Target, the molybdopterin synthase subunit MoaD from Acidiphilium: MKILYFAWLRERIGHAEDTIDPPDSVTTIGEMTEYLAGLSPAHQRAFANRDAIKTALDQVFAPPETPLGDARELAYFPPFTGG

Starting design, a 94-residue minibinder: SAYEKFVEAQVKELEEGTNFQPDLIIAYYKIIVKQGQHMGASEKVIRKGAEKFVEAVANHPEVPKETKRELAEFVKNYKGIKIDEKVADKLLNQ

Structure prediction before any mutation:
Amino acid sequence: MKILYFAWLRERIGHAEDTIDPPDSVTTIGEMTEYLAGLSPAHQRAFANRDAIKTALDQVFAPPETPLGDARELAYFPPFTGG
Amino acid sequence: SAYEKFVEAQVKELEEGTNFQPDLIIAYYKIIVKQGQHMGASEKVIRKGAEKFVEAVANHPEVPKETKRELAEFVKNYKGIKIDEKVADKLLNQ
Repeated sequence: MKILYFAWLRERIGHAEDTIDPPDSVTTIGEMTEYLAGLSPAHQRAFANRDAIKTALDQVFAPPETPLGDARELAYFPPFTGG
Repeated sequence: SAYEKFVEAQVKELEEGTNFQPDLIIAYYKIIVKQGQHMGASEKVIRKGAEKFVEAVANHPEVPKETKRELAEFVKNYKGIKIDEKVADKLLNQ
């Protein structure tokens, strides 16, 4: 699965994308976010205030409880109102 | 419709926002189109939604001219939908 980071998320993480083969225990967007937050200190800092970050699964906005399913891409969008 | 309300919500978020990096604005434009397709909206309705978002960016006093130009270039070359070029050109007349 391809993970995309935009704007200040991209800057804080230091790159625009990751390729992730999630463990079987990661089945929803929210579980993936927790997994990604643990990948590096940069990821942990980037996701520290994740309540305002929107997620899109295959370019459609979806809430954290949404199953990952067969999706190819998960994208993280910081809000227009903050940084 | 649910799609039109979705578009209105994104426009309102943009109008109240301060974070106008080109990659983020272009990504939202793609979402506007893809969300409409996912929700089963007609191409005409999606075109109107996409045009509404473009007009909101064009008229926004805080969006930098260079960001408006980047969106215009993307919009004119985007294969996902074709919008009225007069609407896209509003981004360039800043």

The site runs across the target's strand residues Phe6, Lys54 and Phe77, its Gln59–Phe61 loop and its C-terminal tail around Phe80, with Ala7, Arg10 and Glu11 at one edge. The binder meets it with its first two helices and the loop between them. All structures and binding effects here are computed, and none has been measured. Each variant is built on and compared with the working design, meaning the best so far.

Combining p.Thr18Ile, p.Asn19Lys and p.Asp23Tyr in the binder is expected to lower affinity. Its backbone hydrogen bonds from positions 18 and 19 to target Phe80 survive, but Lys19 lacks asparagine's bond to the target's Pro79 backbone. Tyr23 still touches target Phe6 while giving up aspartate's salt bridge to Arg10 and hydrogen bond to the Ala7 backbone. The lost polar contacts are a plausible cause, though no one replacement can be blamed.

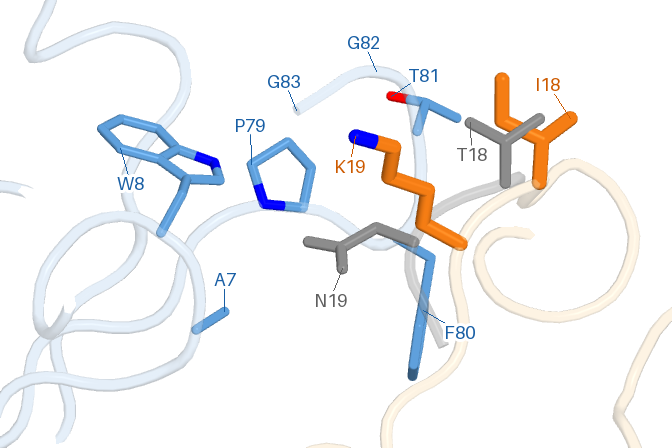
Binder p.Asn19Lys and p.Thr18Ile near target Pro79, Phe80 and Gly83, with old side chains gray, new ones orange and target residues blue. These views use one predicted model apiece and draw its polar contacts as dashes; the description keeps to bonds found in a majority of the models.

The variant with p.Asp23Asn, p.Leu24Arg and p.Ala27Asn may well bind far less tightly than the working design. It yields no reliable model of the complex, so only the old contacts can guide us. Binder Leu24 lies against target Ala7, Phe77, Pro78 and Phe80, and binder Ala27 against Phe6 and Phe77. Putting polar groups on that greasy surface while removing the charge at 23 is probably costly.

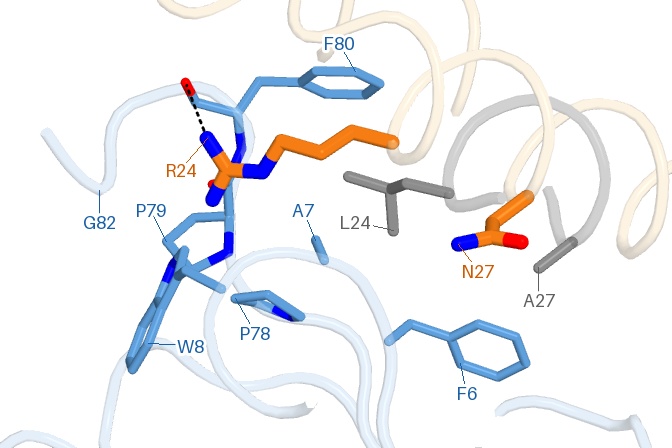
Binder p.Leu24Arg and p.Ala27Asn with target Phe6, Ala7, Pro78 and Phe80.

In predicted binding, p.His60Gln outperforms the working design. Neither residue at this binder loop position has a lasting contact with the target. Elsewhere, binder Phe20 takes up contact with target Phe80, while binder Asn19 loses its packing there and its bond to Pro79. Any effect seems indirect, and the contacts don't explain it. Gln60 is carried forward.

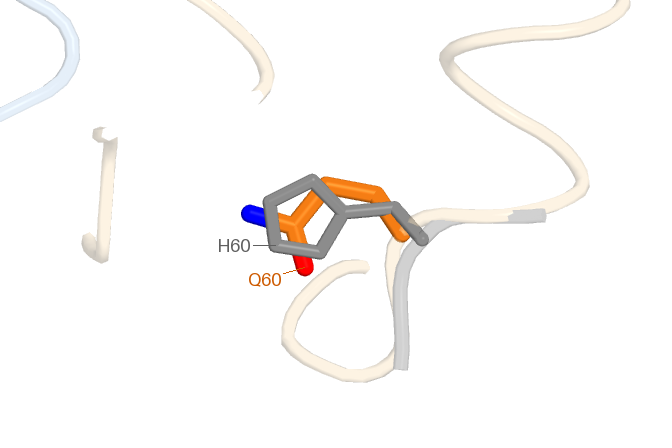
Binder p.His60Gln, with no target residue near enough to draw.

Modelled binding by the p.Glu43Lys variant resembles that of the working design. The position, in the binder's third helix, stays clear of the target with either charge, which may be why the reversal matters so little. Glu43 stays.

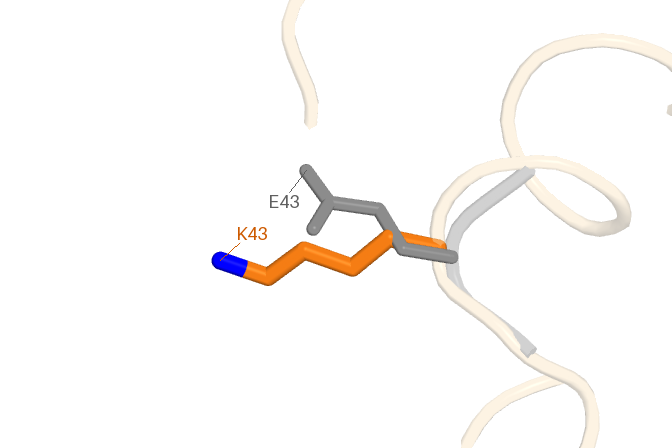
Binder p.Glu43Lys, with no target residue within drawing range.

The binder with p.Ala9Glu, p.Pro22Ala and p.Ala27Leu is a stronger predicted hit than the working design. Positions 9 and 22 don't engage the target before or after. Leu27, in the second helix, meets target Phe6 and Phe77 as alanine does, but offers those rings more hydrocarbon surface. Binder Gln10 also trades its hydrogen bond to target Lys54 for contact with Phe61. Better filling at 27 is an appealing explanation, but it isn't tested separately. All three replacements are kept.

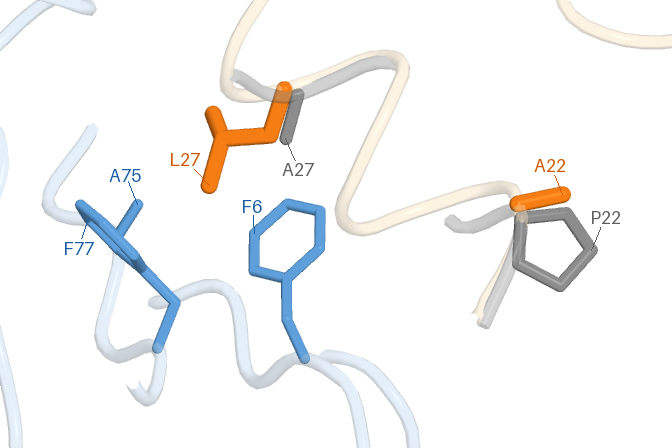
Binder p.Ala27Leu and p.Pro22Ala with target Phe6, Ala75 and Phe77.

Together, p.Gln21Glu, p.Glu70Arg and p.Ile83Val are expected to lower affinity sharply. No dependable binding arrangement emerges. Of the original residues, only binder Gln21 engages the target, resting on Ala7 and hydrogen bonding to Arg10 and Glu11. Glutamate can't donate a hydrogen bond as the amide does, and it could repel target Glu11, although the distant replacements may contribute too.

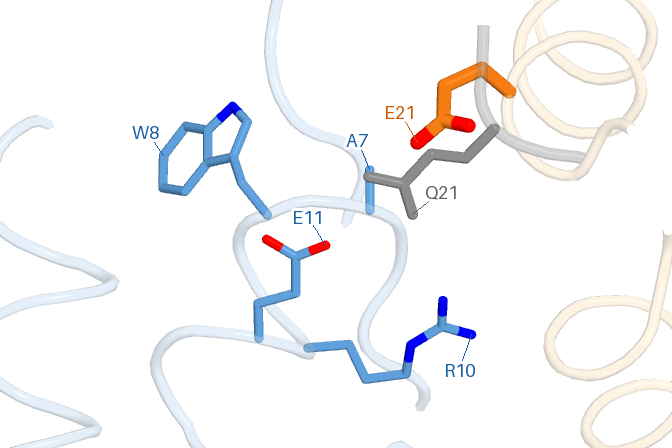
Binder p.Gln21Glu beside target Ala7, Arg10 and Glu11.

The variant carrying p.Phe6Leu, p.Phe20Arg and p.Leu27Tyr may well bind about as tightly as the working design. Binder Leu6 keeps the contact with target Phe61, while Arg20 gives up the one with Phe80. Tyr27 retains target Phe6 and Phe77, extends to Leu4, Gln59 and Ala75, and hydrogen bonds to Glu73. Gains and losses may cancel, but a wider footprint evidently doesn't guarantee a better prediction. None is adopted.

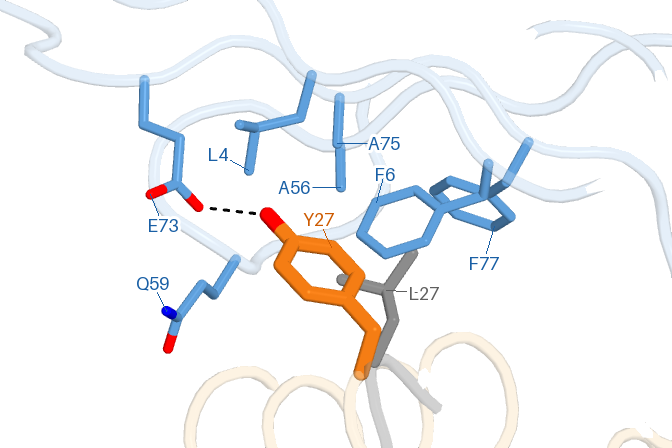
Binder p.Leu27Tyr among target Leu4, Phe6, Gln59, Glu73, Ala75 and Phe77.

The p.Leu24Ile variant underperforms the working design in predicted binding. Binder Ile24 still reaches target Pro78 and Phe80, but touches Phe6 in place of Phe77, and binder Gln21 loses its bond to target Glu11. The two side chains are equally large and similarly greasy, so shape is the likely issue: isoleucine branches nearer the backbone and seems to fit this spot less well.

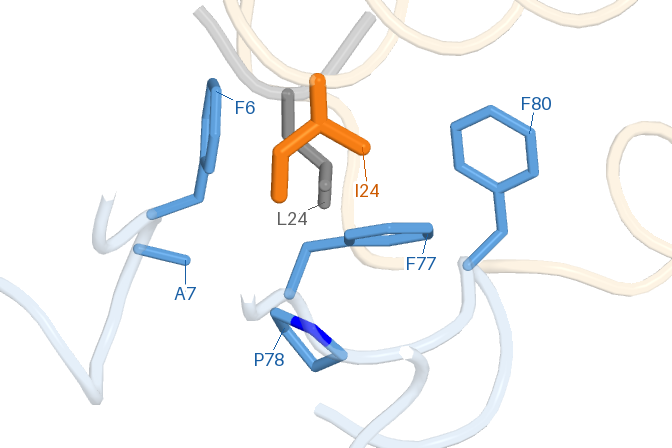
Binder p.Leu24Ile with target Phe6, Phe77, Pro78 and Phe80.

Computed binding with p.Phe6Met, p.Glu43Lys and p.Pro64Asp surpasses that of the working design. Met6, in the binder's first helix, takes over the contact with target Phe61, while positions 43 and 64 remain off the interface. Binder Gln10 regains its bond to target Lys54, and binder Gln35 now leans on Phe61. Flexible methionine may let its neighbours settle better, but its share can't be separated from that of Asp64. All three enter the working design.

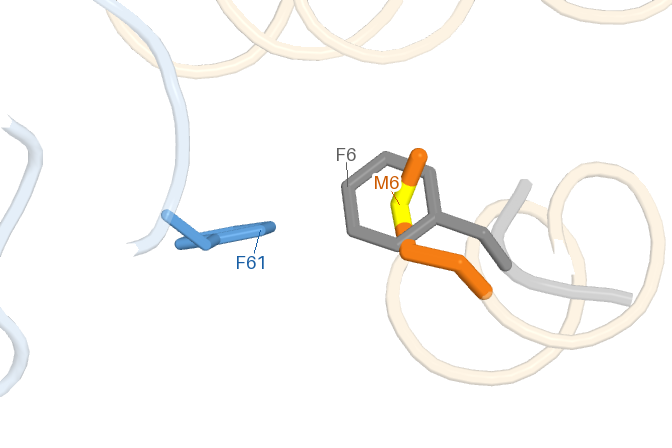
Binder p.Phe6Met next to target Phe61.

With p.Gln21Asn, p.Asp23Glu and p.Leu24Ile, the binder is a much weaker predicted hit. The shorter Asn21 no longer reaches target Ala7 or Arg10, and Ile24 again misses Phe77. Glu23 preserves the salt bridge to target Arg10, so that pairing alone isn't enough. Isoleucine is already unfavourable by itself, and the changes at 21 and 23 may add to the cost.

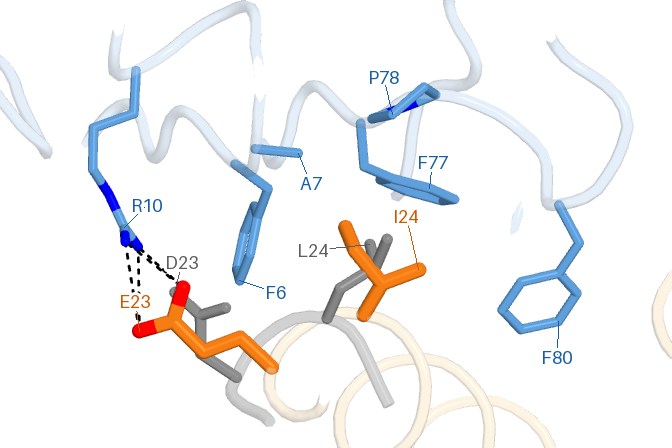
Binder p.Leu24Ile and p.Asp23Glu with target Phe6, Ala7, Arg10, Phe77 and Phe80.

Introducing p.Leu14Asp is expected to lower affinity greatly. This first-helix position still touches target Phe80, but now offers the ring a carboxylate in place of hydrocarbon. Binder Gln10 and Tyr28 also lose their hydrogen bonds to target Lys54. Burying a charge is expensive, and here it probably unsettles the surrounding interface too.

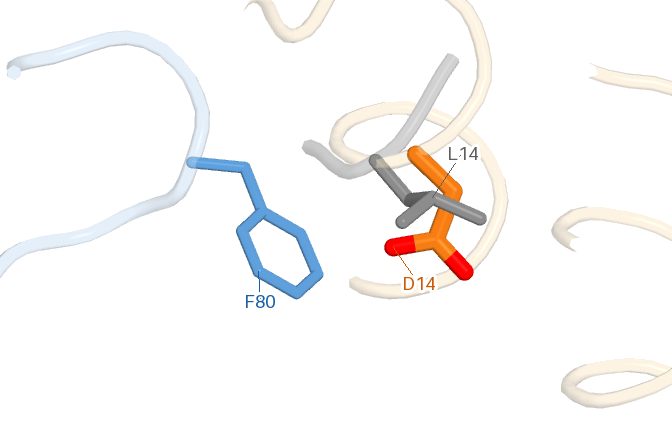
Binder p.Leu14Asp beside target Phe80.

Taken alone, p.Asp23Ala may well make binding far less tight. The model can't place this binder with any certainty. Binder Asp23 lies against target Phe6 and pairs with Arg10, and alanine has neither its reach nor its charge. As a lone replacement, this is the clearest evidence that the aspartate helps anchor this edge.

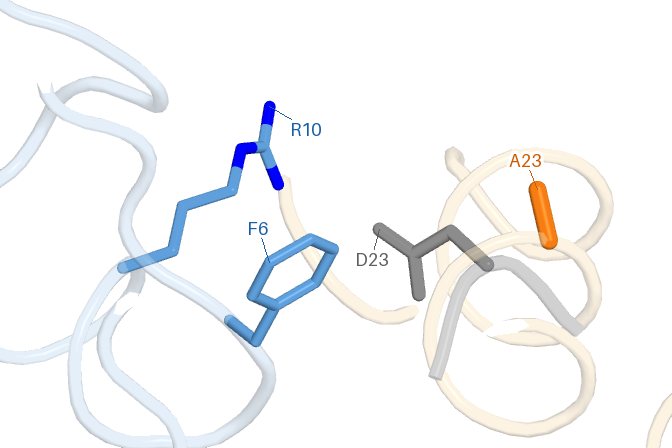
Binder p.Asp23Ala with target Phe6 and Arg10.

The variant with p.Asn19Gln, p.Ile31Phe and p.Gln35Lys falls far short of the working design in predicted binding. Binder Gln19 keeps the backbone bond to target Phe80 but loses asparagine's bond to Gly82. Phe31 meets the same target residues as isoleucine (Ala56, Gln59, Phe61 and Phe77), though its bulk may crowd them. Lys35 drops glutamine's packing and backbone hydrogen bond with target Phe61. That loss is a reasonable suspect, but it isn't isolated.

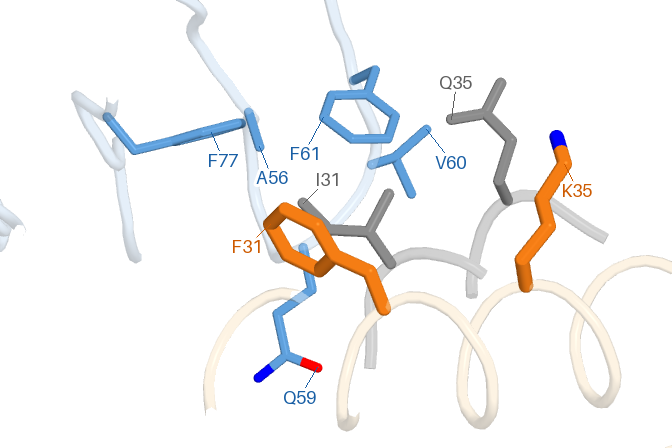
Binder p.Ile31Phe and p.Gln35Lys with target Ala56, Gln59, Val60, Phe61 and Phe77.

Predicted binding by the p.Asn19Glu variant is close to that of the working design. Binder Glu19 exchanges the bond to target Gly82 for contact with Ala7 and Phe80. The backbone bond to Phe80 persists, as it does with lysine and glutamine, suggesting that this loop position works largely through its main chain. Asn19 is retained.

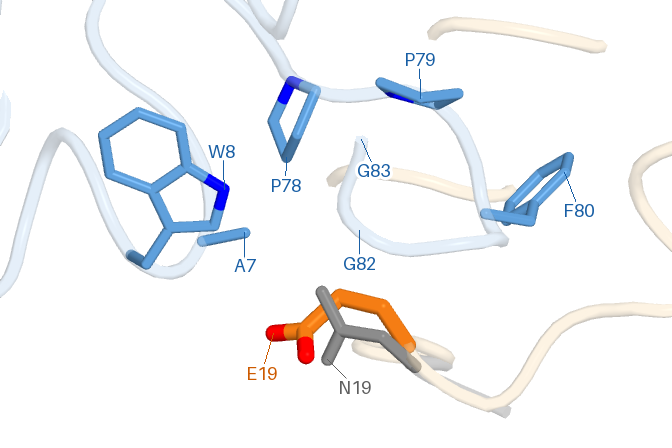
Binder p.Asn19Glu with target Ala7, Phe80 and Gly82.

The binder with p.Gln35Pro is predicted to be a far weaker hit. Proline loses glutamine's hold on target Phe61 and, lacking a backbone NH, probably distorts the second helix. Binder Lys34 also lets go of target Gln59, and binder Asn19 loses its backbone bond to Phe80, so the damage appears to spread.

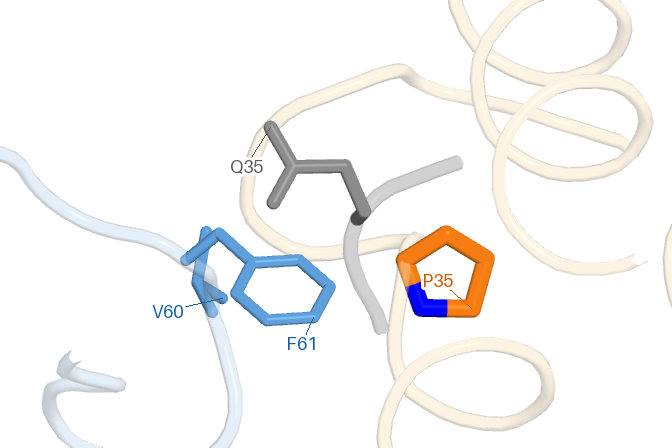
Binder p.Gln35Pro near target Val60 and Phe61.

The replacement p.His38Arg is expected to leave affinity essentially intact. Either residue, late in the binder's second helix, rests against target Val60. This peripheral contact probably asks only for some side-chain surface, which arginine's long stem supplies. His38 stays.

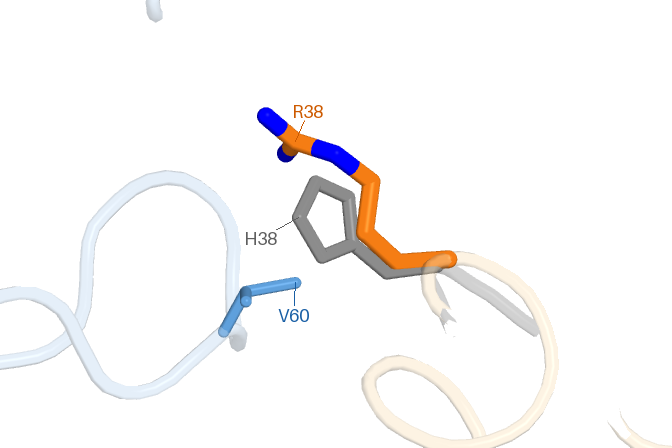
Binder p.His38Arg beside target Val60.

On its own, p.Lys43Glu may well leave binding as tight as in the working design. Again, neither residue engages the target. This agrees with the earlier swap in the opposite direction and suggests that Lys43 adds little to the gain it arrived with. The working design keeps it.

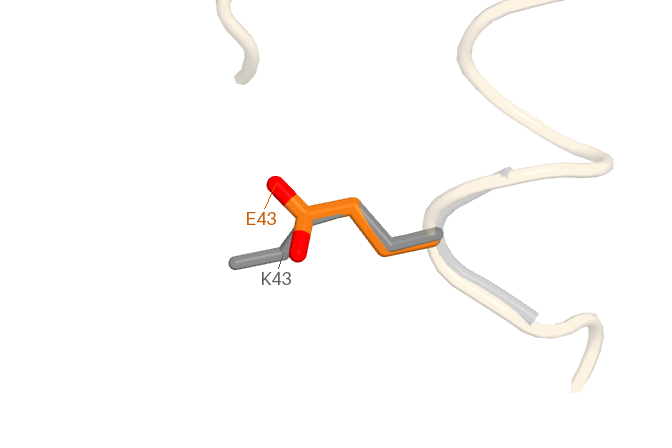
Binder p.Lys43Glu, with no target residue close enough to show.

The best design overall carries p.Phe6Met, p.Ala9Glu, p.Pro22Ala, p.Ala27Leu, p.Glu43Lys, p.His60Gln and p.Pro64Asp. It is predicted to bind far better than the start, with a confidently modelled interface.

Final design: SAYEKMVEEQVKELEEGTNFQADLIILYYKIIVKQGQHMGASKKVIRKGAEKFVEAVANQPEVDKETKRELAEFVKNYKGIKIDEKVADKLLNQ

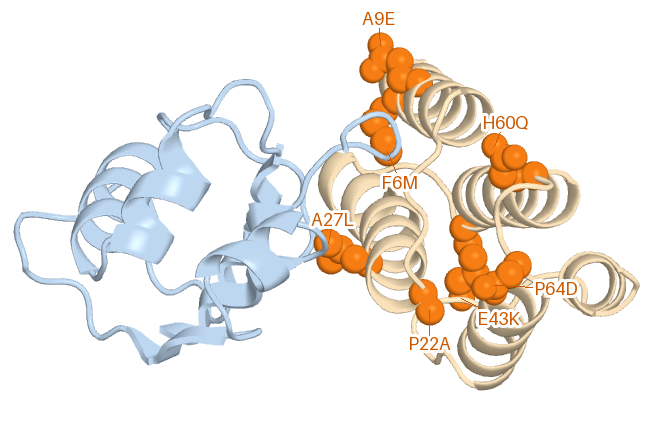
The whole final complex, with the target pale blue, the binder pale orange and side chains that differ from the start as orange spheres.

Against this target, the predictions favor well-fitted hydrophobic cover for its aromatic rings. Binder Leu14 and Leu24 meet target Phe80, helped by Phe20, Ile25 and Tyr28. Binder Leu24, Leu27 and Ile31 cover target Phe77, with Leu27 also reaching Phe6, and binder Met6 and Ile31 meet Phe61. Around this core, the favored design places binder Asp23 and Gln21 at target Arg10, Gln10, Glu13 and Tyr28 at target Lys54, and Gln35 at the Phe61 backbone, while binder residues 18 and 19 pair main chain to main chain with Phe80.

There seems to be latitude in the side chains at binder positions 19, 38 and 43. The predictions argue against a negative charge at 14, isoleucine at 24, alanine at 23 and proline at 35. Changing Gln21 or putting polar residues into the hydrophobic centre also looks risky, though that evidence comes only from combined replacements.